Target, a bacterial aminoacrylate peracid reductase: MTIQRHEPTPILSNAVEHGNTVYLAGIVADDPSADVKGQTQQILARIDALLARCGSDKSRILSAQIWLTDIGNRAAMNEVWSAWVDPKNLPVRACVESKLADPRLLVEIMVTAAK

Starting antibody Fv: VH: EVQLVESGGGLIQPGGSLRLSCVVSGFPIKLILLSWIRQAPGKGLEWVSVINVNGNAYYADSVKGRFTISRDSSQNTLYLQMNSLRAEDTAVYYCARRGRYYLAWGQGTLVTVSS VL: DIQMTQSPSPLSASVGDRVTITCQASQDIPWLLNWYQQKPGKAPKLLIHDHDILEAGVPSRFSGSGSGTDFTFTISSLQPEDIATYYCQQNFSVILTFGGGTKVEIK

Computed backbone of the complex, before any changes:
């Protein structure tokens, strides 16, 4: 099975395909001045674009890890997530509190999907 | 690859109005942070205005009340409406996408305010 | 607004010299500072983001360092094609601000 890497940076790939599985990097908002809902919307749109590039889509997501800088933001993030996720194909999910690499970021999401 | 193409510059008399456009390709405009930045002849870079993902607009004090930033998601276009133009508004105006890491710049459009 | 104070304002150096430009922010901007190069008649080009990360294709003679309020941009060995004006820009606030620029000339 070949490994295909997409959108590389000096230290990571934003997407990796191996066999029938797609691995995305942790995705954060490009505009960190947005509130947690706006940051989540940007993240989910980016995830959609990366999955599509790899021949996948949100109905094929297997797992999601969500980090919030403040767990009190979970309800607001979940509002955006619930409107976006495929209700017939829910992934397994963890959502926890953690500091993120950039102090302006409120949420980070990392997914693994089938092709 | 996000591309930014400015247009709408030209020669205008003091007190006049002009609207600049910036066509964005390769990414949805409502999901990115967009700025107008200007540079007077022989001078440094000056931030003019920004609109964030939530639609909040901010202005430099020198242009508040005279300039309006807006966007049209259907045409994927950023606008700068410039009213009550003054000689000191003469500059090359750049459209810039502000990402987490960097500004991506357009080529600029020249505005000359002269009698 | 976050004020960015850049020095020296003009700079003359010889080919092969080490060139250093400093940038000071009026408040803490952690590591969120970018460096741009602008050649005459051209739009600014990003060289370094987040104080020390070089953009793809930027020669290794360019580097950055610093954090908080004090940042440094270095050209380790000045080349003739490096004649340009260099700007720092803070990326911490939604309201951007730039340093006043440093025009680098060959003696």
């Amino acid at each position: 099975m070949t490994i295909q890497r997409h959108e590389p940076t000096p230290i990571l790939s934003n997407a990796v395909e191996h066999g029938n599985t797609v691995y995305l990097a942790g995705i954060v908002a490009d505009d960190p001045s947005a509130d947690v809902k706006g940051q989540t919307q940007q993240i989910l749109a980016r995830i959609d674009a990366l999955l599509a590039r790899c021949g996948s889509d949100k109905s094929r997501i297997l797992s999601a890890q969500i980090w919030l800088t403040d767990i009190g933001n979970r309800a607001a993030m979940n509002e955006v997530w619930s409107a976006w996720v495929d209700p017939k194909n829910l992934p397994v999910r963890a959502c926890v509190e953690s500091k993120l690499a950039d102090p302006r970021l409120l949420v980070e999401i990392m997914v693994t999907a089938a092709k | 690859e996000v591309q930014l193409v400015e247009s709408g510059g030209g020669l205008i008399q003091p007190g006049g109005s002009l609207r600049l456009s910036c066509v964005v390709s390769g990414f949805p405009i409502k999901l990115i942070l967009l700025s107008w930045i200007r540079q007077a002849p022989g001078k440094g870079l000056e931030w003019v205005s920004v609109i964030n993902v939530n639609g909040n607009a901010y202005y430099a004090d020198s242009v508040k009340g005279r300039f309006t930033i807006s966007r049209d998601s259907s045409q994927n276009t950023l606008y700068l409406q410039m009213n009550s133009l003054r000689a000191e508004d003469t500059a090359v105006y750049y459209c810039a996408r502000r990402g987490r890491y960097y500004l991506a710049w357009g080529q600029g459009t020249l505005v000359t305010v002269s009698s | 607004d976050i004020q960015m104070t850049q020095s020296p304002s003009p700079l003359s150096a010889s080919v092969g010299d080490r060139v250093t430009i400093t940038c000071q922010a009026s408040q803490d901007i952690p590591w969120l500072l970018n460096w741009y190069q602008q050649k005459p008649g051209k739009a600014p080009k990003l060289l370094i983001h987040d104080h020390d990360i070089l953009e793809a294709g930027v020669p290794s003679r360019f580097s950055g360092s610093g954090s908080g309020t004090d940042f440094t941009f270095t050209i380790s060995s000045l080349q003739p094609e490096d004649i340009a004006t260099y700007y720092c820009q803070q990326n911490f606030s939604v309201i951007l601000t730039f340093g006043g620029g440093t025009k680098v000339e060959i003696k």

Antibody residues are marked VH or VL and numbered sequentially along each chain; unmarked residues are the target's. The site spans a loop from Val28 to Asp35, the helix after it, and another loop from Ala101 to Leu105. VH mainly faces the first loop and helix, and VL the second loop.

All structures and outcomes here come from computer models and have not been checked by experiment. Each variant is compared with the template, the best design so far.

Q: VL Leu32 lies against Arg104, which also hydrogen-bonds to the backbone of VL Asn91. What does VL Leu32Gln + Asn91Gln do?

A: It is far less likely to bind, by the model, and has no reliable pose. Losing nonpolar packing on Arg104 could be responsible, as could lengthening VL residue 91.

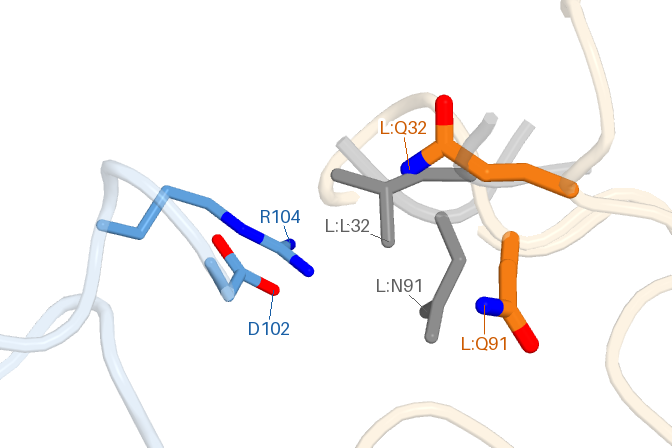
VL Leu32Gln + Asn91Gln beside Asp102 and Arg104, with old side chains gray, new ones orange and target residues blue. In every panel, a dashed line is a polar contact in that particular model; the text follows the consensus of the predictions, so the two can differ.

Q: VH Ala57 has no lasting contact with the target. How does VH Ala57Ile fare?

A: It ranks better and becomes the template. The isoleucine also stays off the target, so contacts do not explain the gain.

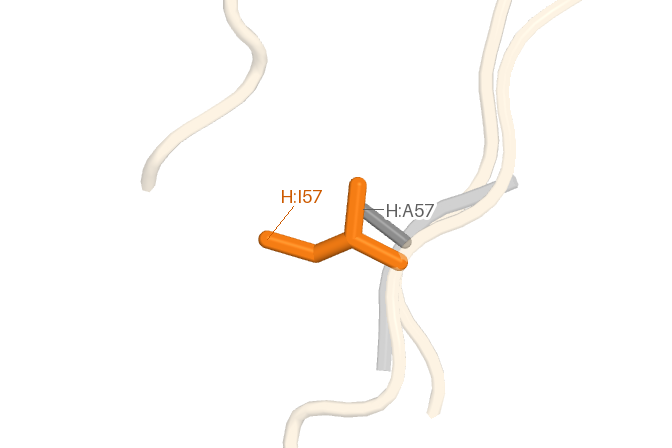
VH Ala57Ile, with no target residue near enough to draw.

Q: VH Asn54 rests on Ala34 and hydrogen-bonds to the backbone and side chain of Asp35. What happens with VH Asn54Thr?

A: Predicted affinity falls sharply, and the model cannot place the antibody with confidence. Threonine is polar too, but probably too short to reproduce the amide's bonds.

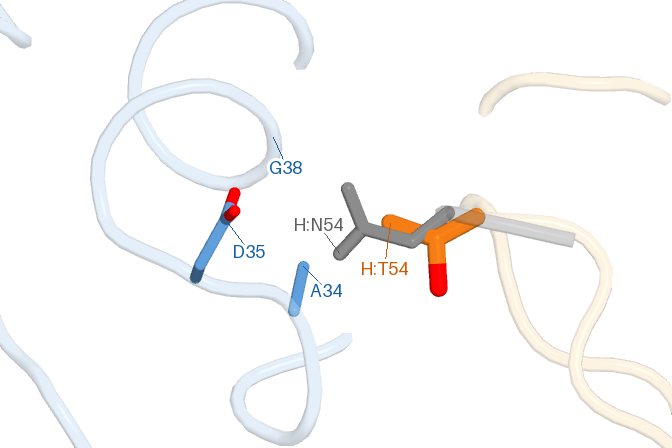
VH Asn54Thr near Ala34, Asp35 and Gly38.

Q: VH Asn52 hydrogen-bonds to Ser33. What about VH Asn52Asp?

A: It scores far below the template, without a dependable pose. Aspartate keeps the shape but loses the amide's hydrogen-bond donor and puts negative charge near Asp31, both plausible penalties.

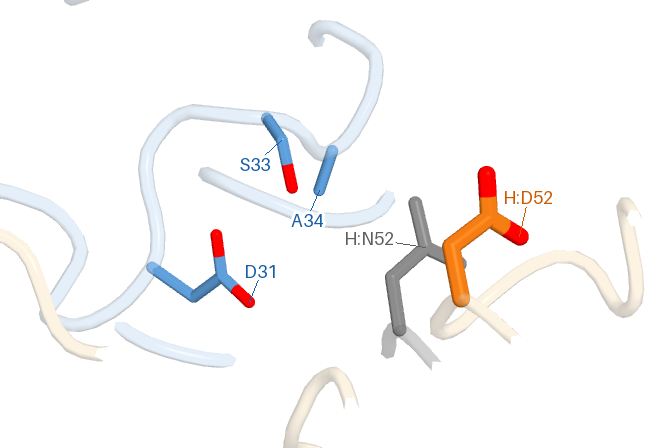
VH Asn52Asp near Asp31, Ser33 and Ala34.

Q: VH Leu33 presses against Asp31. How does VH Leu33Ile compare?

A: It ranks much worse, and its placement is uncertain. The side chains are isomers, which suggests that shape matters here: isoleucine branches closer to the backbone.

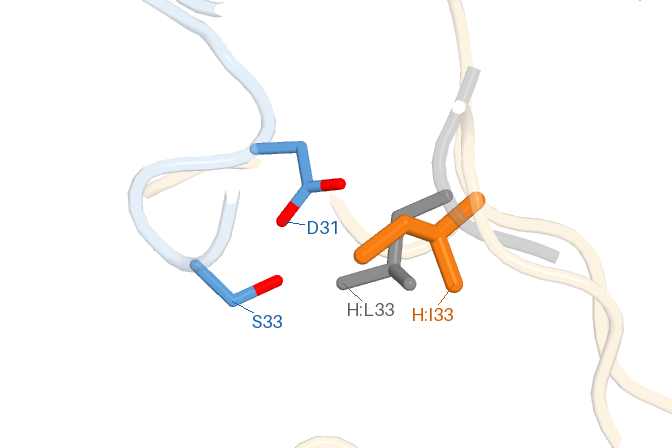
VH Leu33Ile near Asp31 and Ser33.

Q: VH Asn54 still touches Ala34 and bonds to Asp35. What does VH Asn54Tyr give?

A: The variant scores far below the template and finds no convincing pose. Like threonine, tyrosine offers a hydroxyl, but probably not where Asp35 can use it.

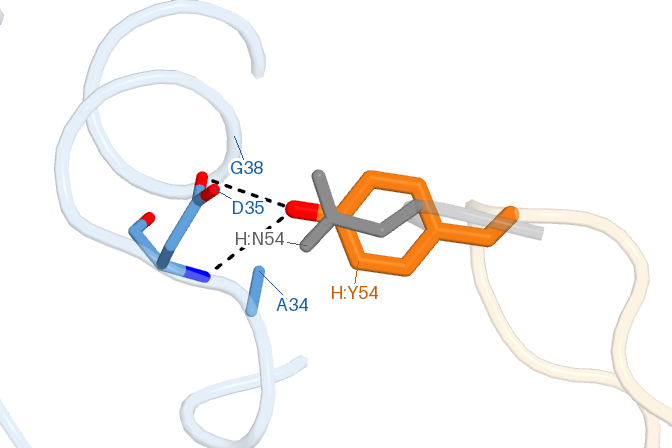
VH Asn54Tyr near Ala34, Asp35 and Gly38.

Q: VH Val53 nestles against Asp31 and Gln42, and its backbone hydrogen-bonds to Asp31. What follows from VH Val53Phe?

A: Predicted affinity drops steeply, and no trustworthy pose emerges. The ring is probably too large for the space between loop and helix.

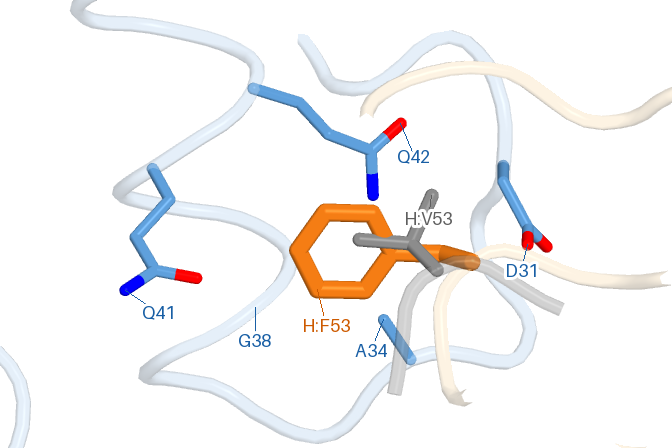
VH Val53Phe among Asp31, Ala34, Gly38, Gln41 and Gln42.

Q: VH Arg100 touches Val28, and its backbone hydrogen-bonds to Arg104 and to the backbone of Asp30. How does VH Arg100Lys do?

A: It ranks about level, so the template stays. Lysine keeps the Val28 contact but not those bonds, and VL Val94 leaves Ser33. New contacts may compensate: VH Phe27 with Ala45, VH Val53 with Ala34, and the VL Phe92 backbone with Arg104.

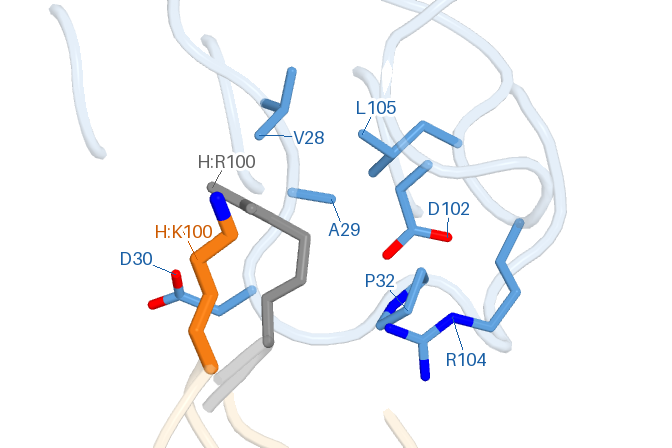
VH Arg100Lys near Val28, Asp30, Asp102 and Arg104.

Q: VL Leu32 lies against Arg104. What is the effect of VL Leu32Tyr?

A: Predicted affinity rises, and this becomes the template. Tyrosine keeps the Arg104 contact while also touching and hydrogen-bonding to Asp102, so a broad ring seems to cover this loop better. Elsewhere, VH Phe27 reaches Ala45 and Arg46, while VH Arg97 loses its salt bridge to Asp30.

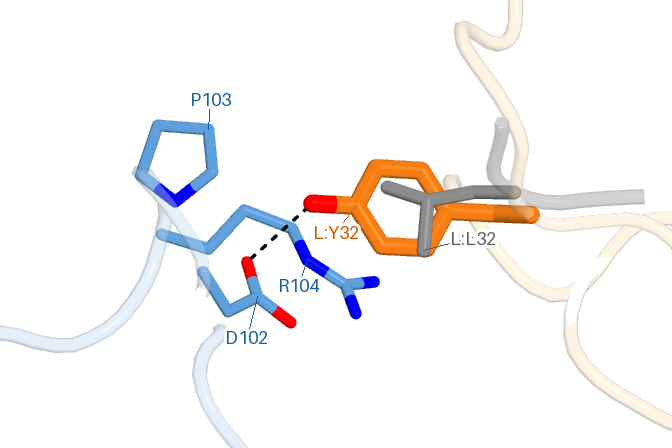
VL Leu32Tyr beside Asp102, Pro103 and Arg104.

Q: VH Ile32, Tyr102 and Leu103 make no persistent target contacts. What comes of VH Ile32Met + Tyr102Arg + Leu103Phe?

A: The variant scores above the template and replaces it. Of the new residues, only VH Arg102 reaches the target, resting on Asp30 and bonding to it through its own backbone, despite the like charge of nearby Arg46. The VH Arg97 salt bridge returns, and VH Phe27 leaves the helix. Positive charge near Asp30 may help, but no edit can be credited alone.

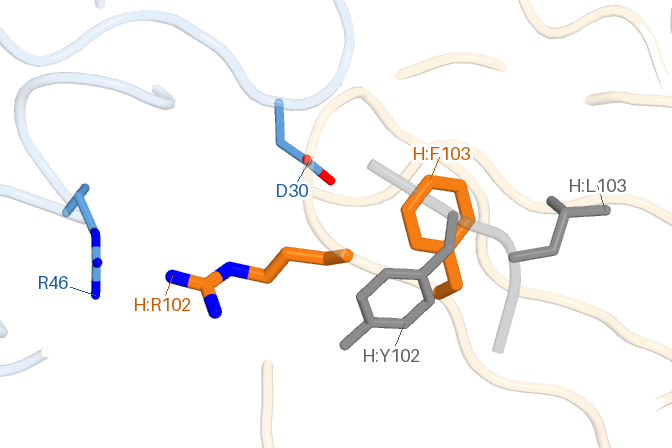
VH Tyr102Arg + Leu103Phe near Asp30 and Arg46, with the old binder laid onto the new pose.

Q: VH Asn52 bonds to Ser33, the VH Tyr101 backbone bonds to Asp30, and VL Tyr32 bonds to Asp102 while covering it and Arg104. How does VH Asn52Leu + Tyr101Ser + VL Tyr32Ile fare?

A: It ranks far worse. The leucine only grazes Asp31 and Ser33, the serine loses Asp30, and the isoleucine retains just Arg104. VH Asn54 also lets go of Ala34 and Asp35. New contacts, including a salt bridge from VH Arg102 to Glu7, apparently cannot offset these losses.

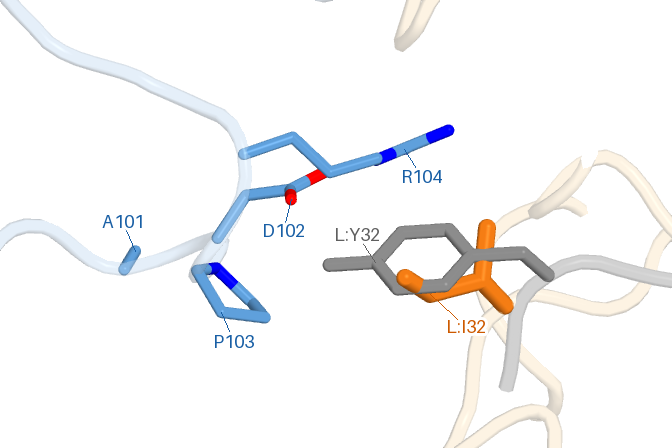
VL Tyr32Ile near Ala101, Asp102, Pro103 and Arg104.

Q: VH Arg100 now bonds to Asp30, forms a salt bridge with Asp102, and touches Pro32 and Leu105. VH Asn52 bonds to Ser33, and VL Phe92 both packs against and bonds to Arg104. What about VH Asn52His + Arg100His + VL Phe92Tyr?

A: By the model, it is much less likely to bind, and its pose is unresolved. The edits cannot be separated, though every variant replacing VH Asn52 has fared badly.

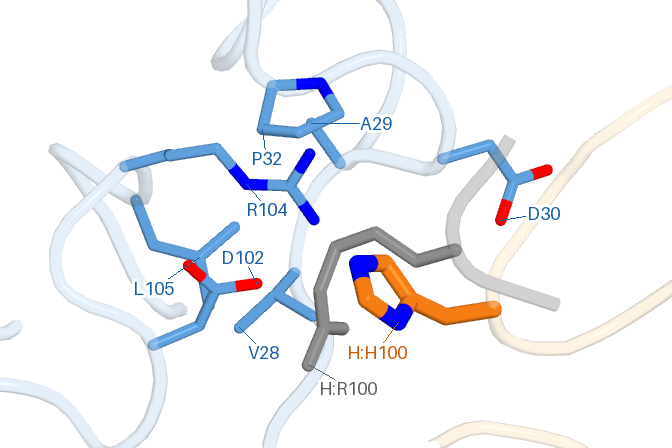
VH Arg100His near Val28, Asp30, Asp102 and Arg104.

Q: VH Asn54 touches Ala34 and bonds to Asp35, while VL Trp31 just brushes Ala101. What does VH Asn54Val + VL Trp31Tyr do?

A: Predicted affinity falls a long way, with no credible pose. Valine's side chain cannot hydrogen-bond, which fits the earlier results at VH 54, although the VL edit may contribute.

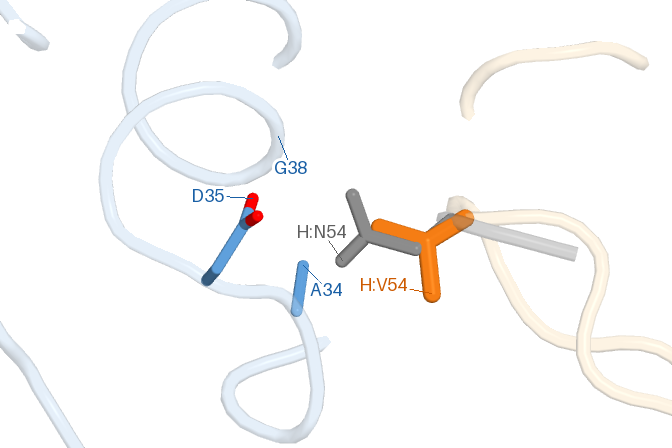
VH Asn54Val near Ala34, Asp35 and Gly38.

Q: VH Arg100 spans both loops, bonding to Asp30 and pairing with Asp102, close to the positive Arg104. How does VH Arg100Trp compare?

A: It scores below the template. Tryptophan touches Val28 and Asp102 and keeps the backbone-to-backbone bond with Asp30, but the salt bridge goes, as does the bond from VH Arg102 to Asp30. Since lysine was tolerated in an earlier template, a flexible, positive side chain seems preferable.

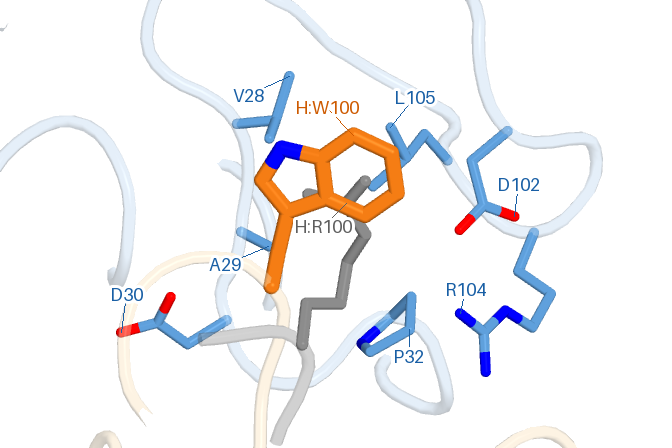
VH Arg100Trp near Val28, Asp30, Asp102 and Arg104.

Q: The VH Tyr101 backbone bonds to Asp30, and VL Tyr32 covers Asp102 and Arg104, hydrogen-bonding to the former. What happens with VH Tyr101Met + VL Tyr32Phe?

A: It ranks better and is carried forward. Methionine preserves the backbone bond. Phenylalanine gives up the hydrogen bond but lies against Asp102, Pro103 and Arg104, suggesting that the ring matters more than the hydroxyl. Either edit could supply the gain.

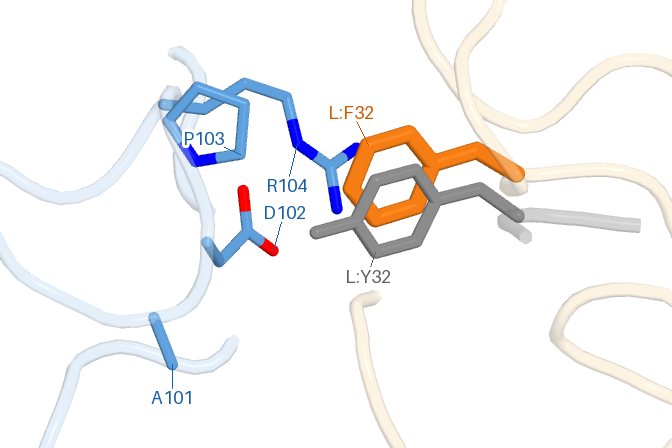
VL Tyr32Phe near Ala101, Asp102, Pro103 and Arg104.

Q: VH Arg102 rests on Asp30 and bonds to it through its backbone, with Arg46 close by. What does VH Arg102Asp bring?

A: Predicted affinity falls, so the template stays. The aspartate makes no lasting contact, and VH Met101 loses its bond to Asp30. Repulsion from Asp30 probably outweighs any attraction to Arg46.

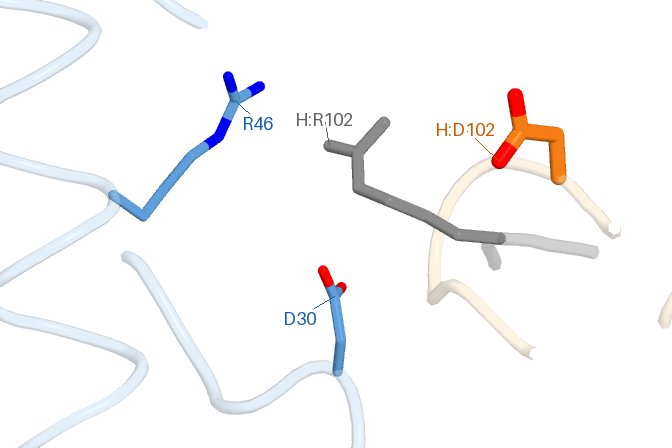
VH Arg102Asp near Asp30 and Arg46.

The best design carries VH Ile32Met + Ala57Ile + Tyr101Met + Tyr102Arg + Leu103Phe + VL Leu32Phe. It ranks far better than the start, and its predicted interface is confident.

Final sequences: VH: EVQLVESGGGLIQPGGSLRLSCVVSGFPIKLMLLSWIRQAPGKGLEWVSVINVNGNIYYADSVKGRFTISRDSSQNTLYLQMNSLRAEDTAVYYCARRGRMRFAWGQGTLVTVSS VL: DIQMTQSPSPLSASVGDRVTITCQASQDIPWFLNWYQQKPGKAPKLLIHDHDILEAGVPSRFSGSGSGTDFTFTISSLQPEDIATYYCQQNFSVILTFGGGTKVEIK

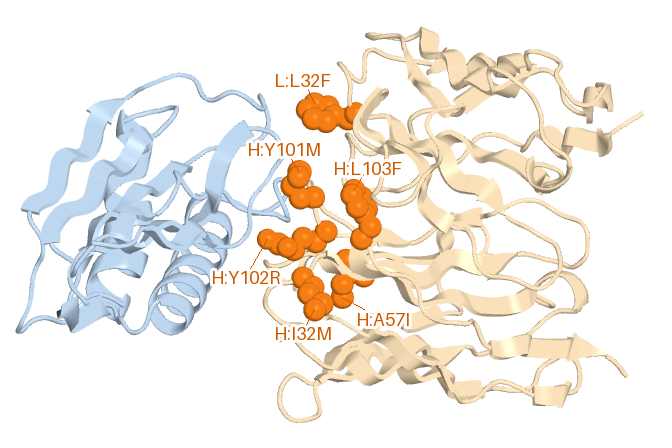
The final complex, with the target pale blue, the binder pale orange and side chains changed from the start as orange spheres.

For this target, the predictions favor a close fit along the Asp30 to Asp35 stretch: asparagine at VH 52 and 54 for Ser33 and Asp35, leucine at VH 33 against Asp31, and a compact valine at VH 53. Around Asp30 they favor arginine at VH 97, 100 and 102, with backbone hydrogen bonds from VH 100 to 102. On the other loop they favor an aromatic ring at VL 32 across Asp102 to Arg104, with VL Asn91 and Phe92 retained beside Arg104. They disfavor replacing either VH asparagine, early branching at VH 33, bulky rings at VH 53 or 100, and added negative charge near the acidic loop.